# Reading a Binding Site Through Side-Chain Edits

This site asks a binder to satisfy two kinds of chemistry at once. A short strand offers nonpolar side chains and exposed backbone, and the neighbouring loops add a proline-centred patch. Set among these are an arginine and an aspartate, which invite charged partners. Should a binder pursue the charges or cover the greasy surface?

The target is a bacterial GAF domain-containing protein, and the binder is a nanobody. No laboratory measurement informs what follows: structures and binding outcomes alike are computed predictions.

Target sequence: MSFELQGSGTYEDVVLQAKALIEDEPELVPNMANLSALLNLTLKNINWVGFYTVQPDGNLLLGPFQGKPACIRIKAGRGVCGTALAEKKTLRVADVHAFPGHIACDSASRAEIVVPVMKDGKVYAVLDVDSPFEDRFTAEDEAFLTKIAALLAGKF

Starting nanobody sequence: QVQLVESGGRLVQTGGSLRLSCAASGDIKDDATLGWFRQAPGKEREFVAAISVDDGSTYYADSVAGRFTISRDNAKNTVALQMNSLKPEDTAIYYCAANQQDSDGRIKAYWGQGTQVTVSS

Residues are numbered sequentially along each chain. In the starting model, binder I107 in CDR3 covers target L91 and V93 and exchanges backbone hydrogen bonds with R92 and A94. Binder D104 pairs with target R92, and binder R106 with target D135. Around target P100 sit binder T33, F47, A50 and N99, while binder F37 and W111 rest against target A98.

## 1. Q101R, I107Y and A109G

All three edits fall in CDR3. Q101 has no steady target contact, A109 only grazes target A98, and I107 is the strand-covering residue described above.

Computed binding goes down sharply, and the starting design remains the running best. The model gives no dependable placement for the new side chains. Tyrosine is bulkier and more polar than isoleucine, which may suit the nonpolar strand poorly, but the three edits cannot be separated.

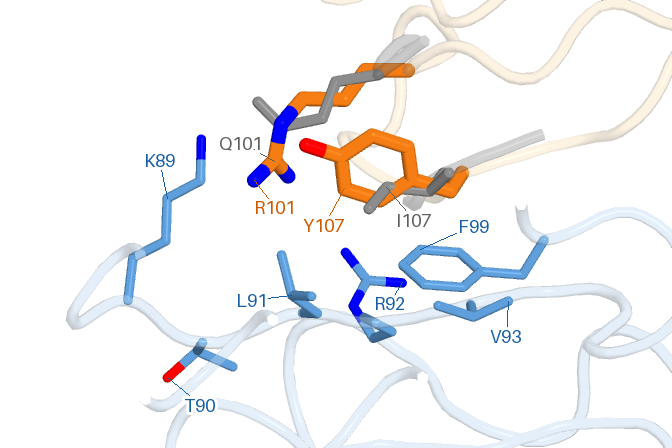
Close-up of I107Y and Q101R near target L91, R92 and V93, with the old side chains gray, the new ones orange and the target's residues blue. Dashes in these pictures mark polar contacts in a single prediction; some don't hold up in repeat predictions, and the text doesn't count them.

## 2. N99K

In CDR3, the N99 side chain hydrogen-bonds to the backbone of target A98 and lies against target P100. This edit stands alone, putting a longer, positively charged side chain there.

The variant is predicted to bind far more weakly, so it is set aside. Its lysine has no reliable modelled position. A likely reason is that a charged group gains little from nonpolar P100.

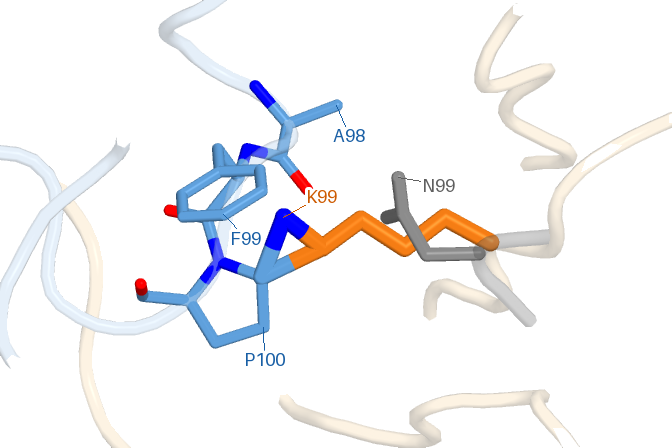
Close-up of N99K beside target A98, F99 and P100.

## 3. R106L

R106, also in CDR3, forms a salt bridge with target D135. Leucine is nonpolar and cannot keep that bridge.

The edit is predicted to be helpful, and L106 carries forward in the new running best. Leucine now touches target R92, V93, A94 and D135. Binder K108 gains a salt bridge with D135 and a contact with A94, while I107 adds one with R92. Broader nonpolar contact probably outweighs the lost charge pair.

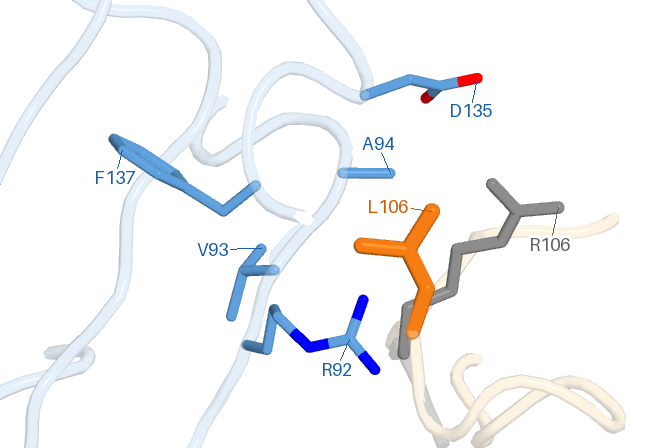
Close-up of R106L with target R92, V93, A94 and D135.

## 4. T33Y, N99I and L106V

T33 in CDR1 and N99 in CDR3 both meet target P100, and N99 also bonds to the backbone of A98. The third edit trims the newly introduced L106 to valine.

Computed binding goes up again, and all three edits enter the running best. Y33 and I99 both rest on P100, and V106 keeps contact with R92 and A94 only. I107 gains F99 but loses its side contact with R92; F47 loses G101, and D104 loses its salt bridge with R92 while keeping a backbone hydrogen bond. The larger tyrosine and nonpolar isoleucine plausibly suit P100, though no single edit can claim the gain.

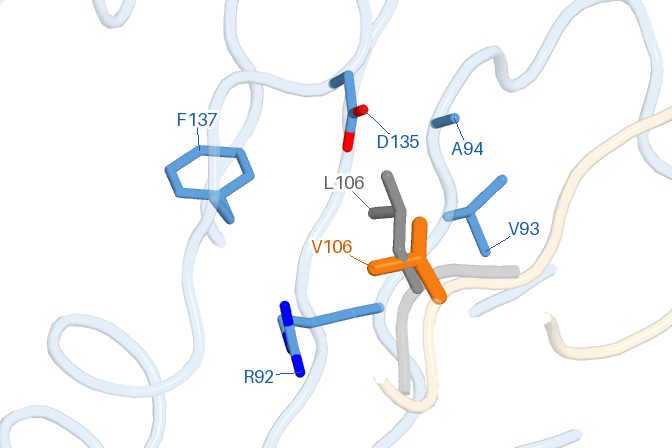
Close-up of L106V with target R92, V93, A94 and D135.

## 5. I107V, K108S and A109M

These CDR3 neighbours play different parts. I107 covers target L91, V93 and F99 and holds the backbone bonds; K108 touches A94 and pairs with D135; A109 lightly meets A98.

This variant is predicted to bind much worse, leaving the running best unchanged. None of the three replacements has a trustworthy modelled position. Serine lacks the charge to pair with D135, which may contribute, but the edits are confounded.

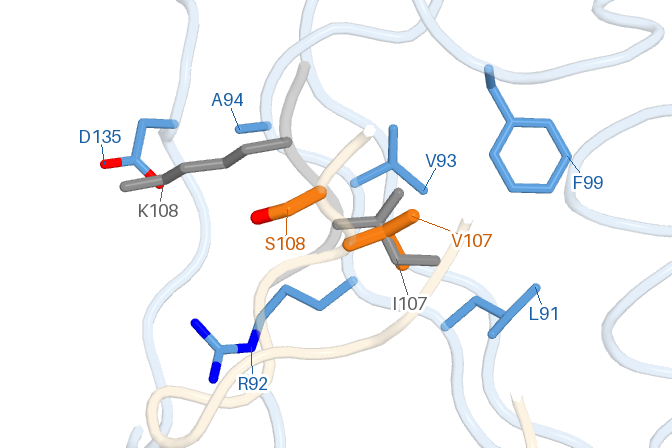
Close-up of I107V and K108S near target L91, V93, A94 and D135.

## 6. I99V, G105S and I107L

Here I99, resting on target P100, becomes slightly smaller. G105, which has only a slight contact with R92, gains a polar side chain, and I107 is exchanged for its equally sized isomer, leucine.

Together the edits are predicted to be strongly harmful, and none is kept. The modelled positions are too uncertain to interpret. These are modest changes in size and polarity, and the contacts do not explain so large a drop.

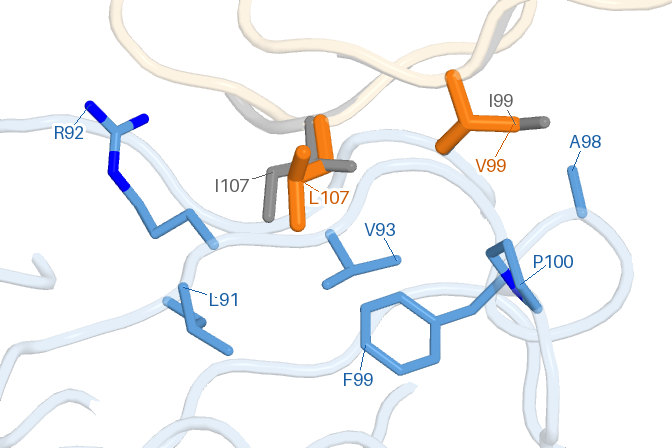
Close-up of I107L and I99V near target L91, V93, F99 and P100.

## 7. Y59W, G105P and K108G

Y59 in CDR2 has no steady target contact in the running best. G105 brushes target R92, and K108 touches A94 while pairing with D135.

Predicted binding falls far below the running best, which stands. Again, the new residues cannot be placed with confidence. Glycine has no side chain with which to replace lysine's charge pair, a possible part of the loss, but the other two edits may matter as much.

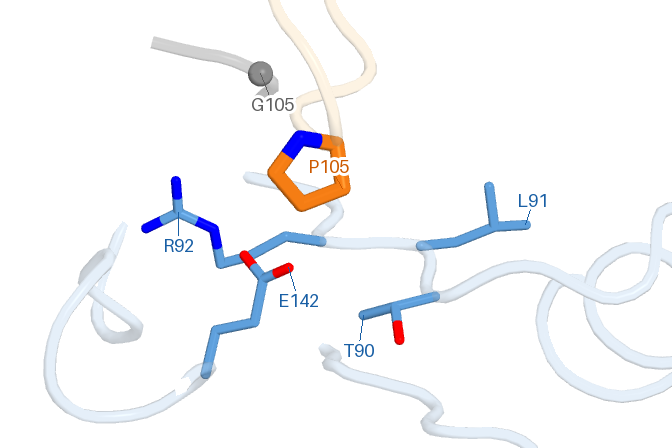
Close-up of G105P near target T90, L91 and R92.

## 8. V106R

V106 in CDR3 lies against target R92 and A94. This single edit returns the arginine of the starting design to a changed surrounding.

Despite its familiar residue, the variant is predicted to bind far more weakly and is not adopted. R106 does regain its salt bridge with D135 and touches R92, but K108 loses its own bridge to D135 and its contact with A94. One likely cost is placing a positive charge beside target R92, which is also positive.

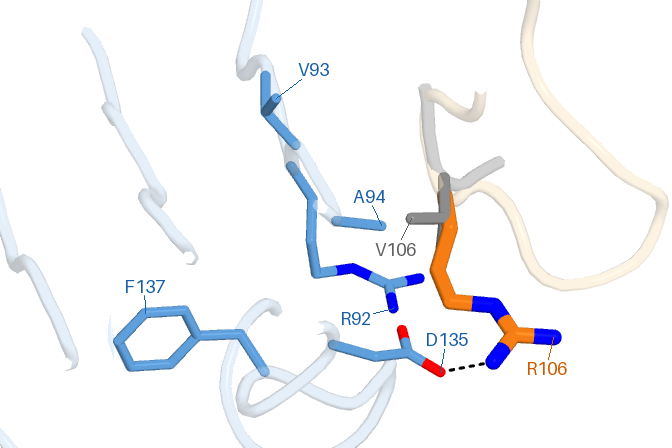
Close-up of V106R with target R92, A94 and D135.

## 9. Y33S, I99N and G105M

Two edits shrink or polarize the cover over target P100, where Y33 and I99 both rest. The third gives G105, a marginal neighbour of R92, a long nonpolar side chain.

Computed binding drops steeply; the running best holds. S33 scarcely reaches P100, whereas N99 recovers its side-chain bond to the A98 backbone and still touches P100. M105 adds little. Serine's small size probably leaves P100 less covered, although the combination hides each edit's share.

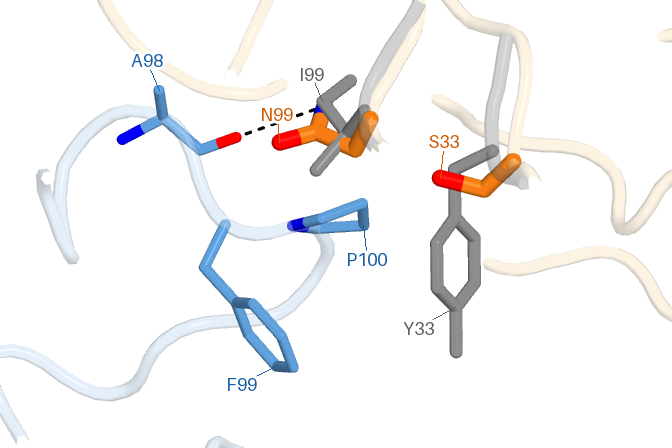
Close-up of I99N and Y33S around target A98, F99 and P100.

## 10. D104S and K108D

D104 makes a backbone hydrogen bond to target R92. K108 touches A94 and forms a salt bridge with D135, so the second edit reverses a charge at that contact.

The pair is predicted to be very harmful, and the running best is retained. S104 preserves the backbone bond, and D108 still touches A94 but cannot pair with D135. Two negative charges facing each other would be expected to repel, though D104S may also contribute.

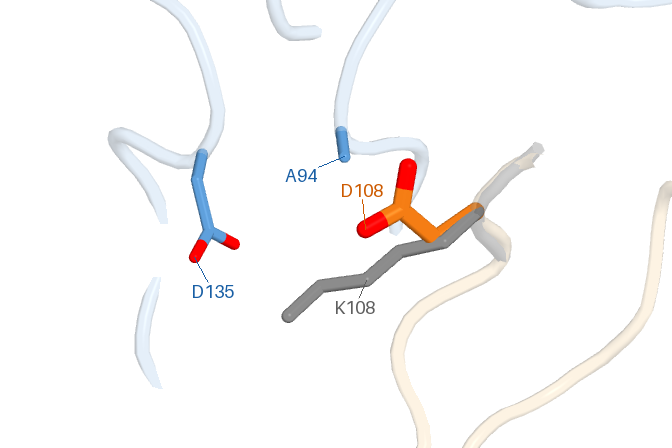
Close-up of K108D with target A94 and D135.

## 11. D31P, Y33F and I99K

D31 in CDR1 only skims target K89. Y33F removes a hydroxyl from an aromatic residue resting on P100, while I99K puts a charge where a nonpolar side chain meets that proline.

The outcome is a large predicted loss, so nothing changes in the running best. The model is unsure where the replacements lie. Lysine's charge is again a plausible mismatch for P100, but this set cannot isolate it.

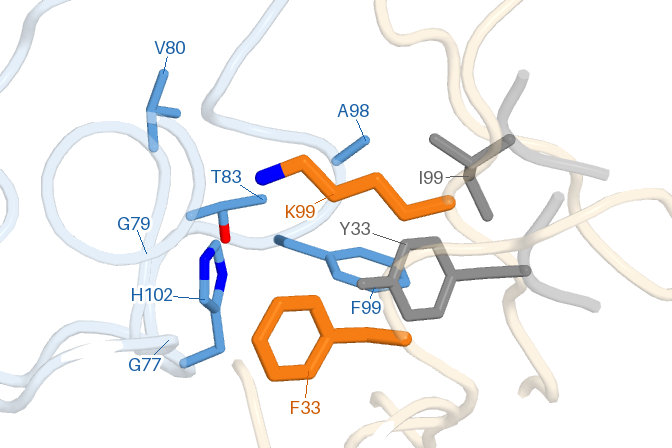
Close-up of I99K and Y33F, with target A98, F99 and H102 among the residues drawn.

## 12. Y33T, I99R and I107F

Y33 and I99 cover target P100; I107 covers L91, V93 and F99 and carries the backbone bonds with R92 and A94. The edits bring back the original threonine, add a positive charge and introduce an aromatic ring, respectively.

This variant is predicted to bind much more weakly and is discarded. Its interface cannot be read reliably. The arginine's charge may suit nonpolar P100 poorly, but any of the three edits could share responsibility.

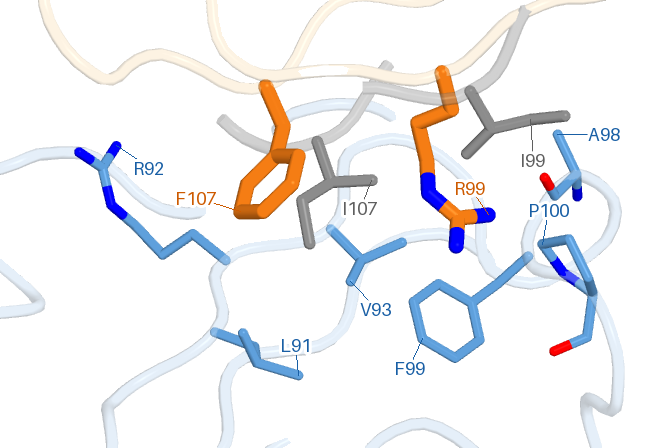
Close-up of I107F and I99R, with the variant laid onto the earlier design's pose, near target L91, V93, F99 and P100.

## 13. Y59Q, I99L and K108L

Y59 has no steady contact, I99 rests on target P100, and K108 joins A94 and D135. Two of these edits install leucine, one in place of isoleucine and one in place of a charged lysine.

Computed binding goes down by a large margin, and the running best survives. Yet Q59 gains P100, and L99 reaches A98, F99 and P100. Against this, L108 barely meets A94, V106 loses R92, and I107 loses F99. Leucine cannot supply lysine's charge for D135, one possible reason that added contacts do not help.

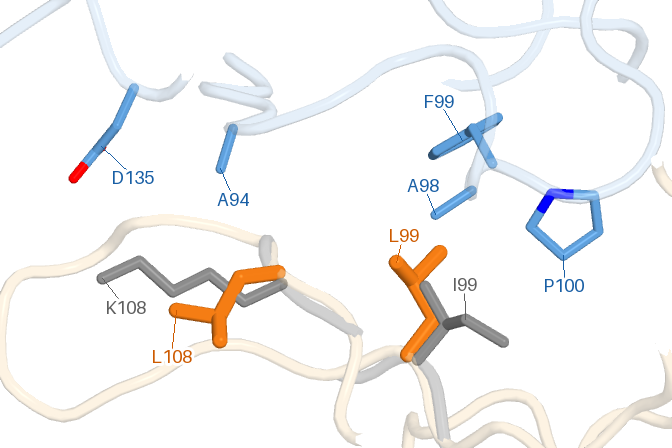
Close-up of I99L and K108L near target A94, F99, P100 and D135.

## 14. I107V

Now one edit is tested alone at the centre of the strand contact. I107 touches target L91, V93 and F99 and shares backbone hydrogen bonds with R92 and A94.

The edit is predicted to be harmless: binding is about the same, and isoleucine stays in the running best. V107 keeps the backbone bonds, V93 and F99, trading L91 for R92, while D31 gains a salt bridge with K89. Valine is similarly nonpolar, which probably explains the tolerance. It also suggests that this edit alone does not account for the loss in variant 5.

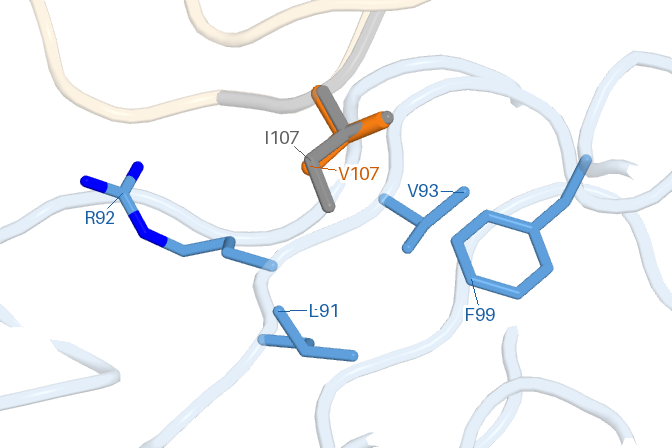
Close-up of I107V with target L91, R92, V93 and F99.

## 15. Y59F, D104N and K108T

Y59F makes a CDR2 residue without steady contact less polar. D104N removes a charge where the backbone bonds to target R92, and K108T removes the charge paired with D135.

The variant is predicted to bind worse, by a plain rather than dramatic margin, and is not carried forward. F59 gains P100, N104 keeps the backbone bond, and V106 adds V93, but T108 only grazes A94. Losing lysine's charge may offset the gains, though the edits remain entangled.

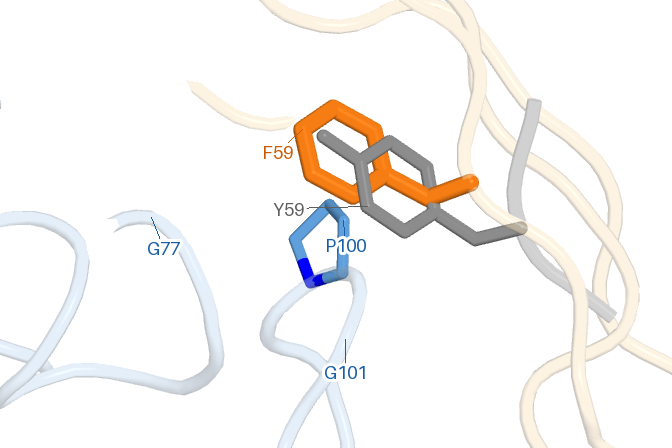
Close-up of Y59F near target G77, P100 and G101.

## 16. Y59L and V106L

Y59 still lacks a steady target contact, while V106 touches target R92 and A94. Both positions receive leucine, which at 106 restores an earlier residue.

This combination is predicted to bind more tightly, and both edits join the running best. L59 reaches R78, P100 and G101; L106 again spans R92, V93, A94 and D135. I107 swaps F99 for R92, and K108 loses its contacts with A94 and D135. Wider nonpolar coverage is the likely reason, with credit shared between the edits.

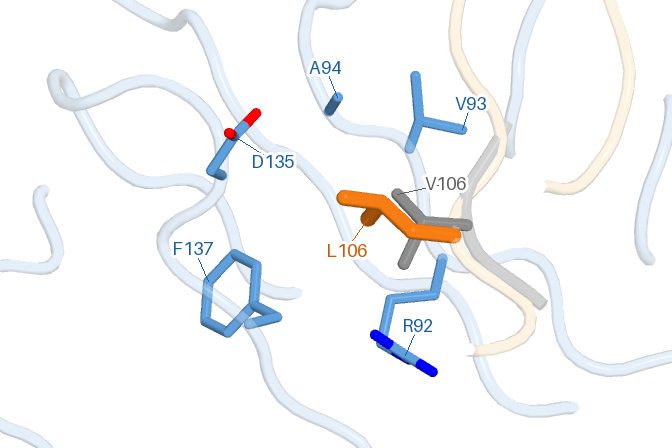
Close-up of V106L with target R92, V93, A94 and D135.

## The final design

The last variant is the overall best, predicted to bind far better than the starting design. It carries Y33, L59, I99 and L106, and its modelled interface is moderately confident.

Final nanobody sequence: QVQLVESGGRLVQTGGSLRLSCAASGDIKDDAYLGWFRQAPGKEREFVAAISVDDGSTLYADSVAGRFTISRDNAKNTVALQMNSLKPEDTAIYYCAAIQQDSDGLIKAYWGQGTQVTVSS

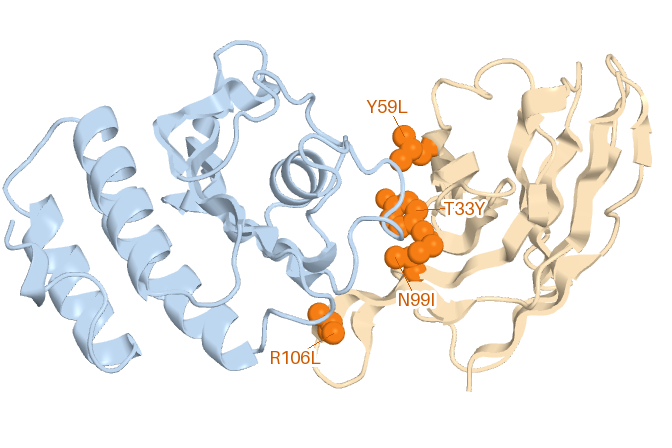
The whole final complex, with the target pale blue, the binder pale orange and the side chains that differ from the start shown as orange spheres.

## What this target wants from a binder

The predictions favor covering nonpolar surface over chasing every charge. Position 106 gives the clearest lesson: leucine beats arginine in a direct swap, and returning arginine in place of valine is strongly harmful, even with its salt bridge to target D135. Leucine's advantage over valine is less certain, because other edits accompany each exchange.

Position 107 needs a compact aliphatic side chain to cover the strand while the backbone bonds to target R92 and A94. Isoleucine and valine are predicted to be nearly equivalent; tyrosine, phenylalanine and leucine appear only in losing combinations.

Around target P100, the best design uses Y33, L59 and I99, alongside the unedited F47 and A50. Lysine at 99 is harmful on its own when it replaces asparagine, so positive charge is best avoided there. The preferences for tyrosine at 33, leucine at 59 and isoleucine at 99 rest on combined edits.

Keeping D104 and K108 is prudent, since every variant that replaces either one loses predicted binding, always alongside other edits. K108's salt bridge is not indispensable, however: the final design lacks it. Contacts are therefore a guide, not a tally, and a new one helps only if the rest of the interface tolerates it.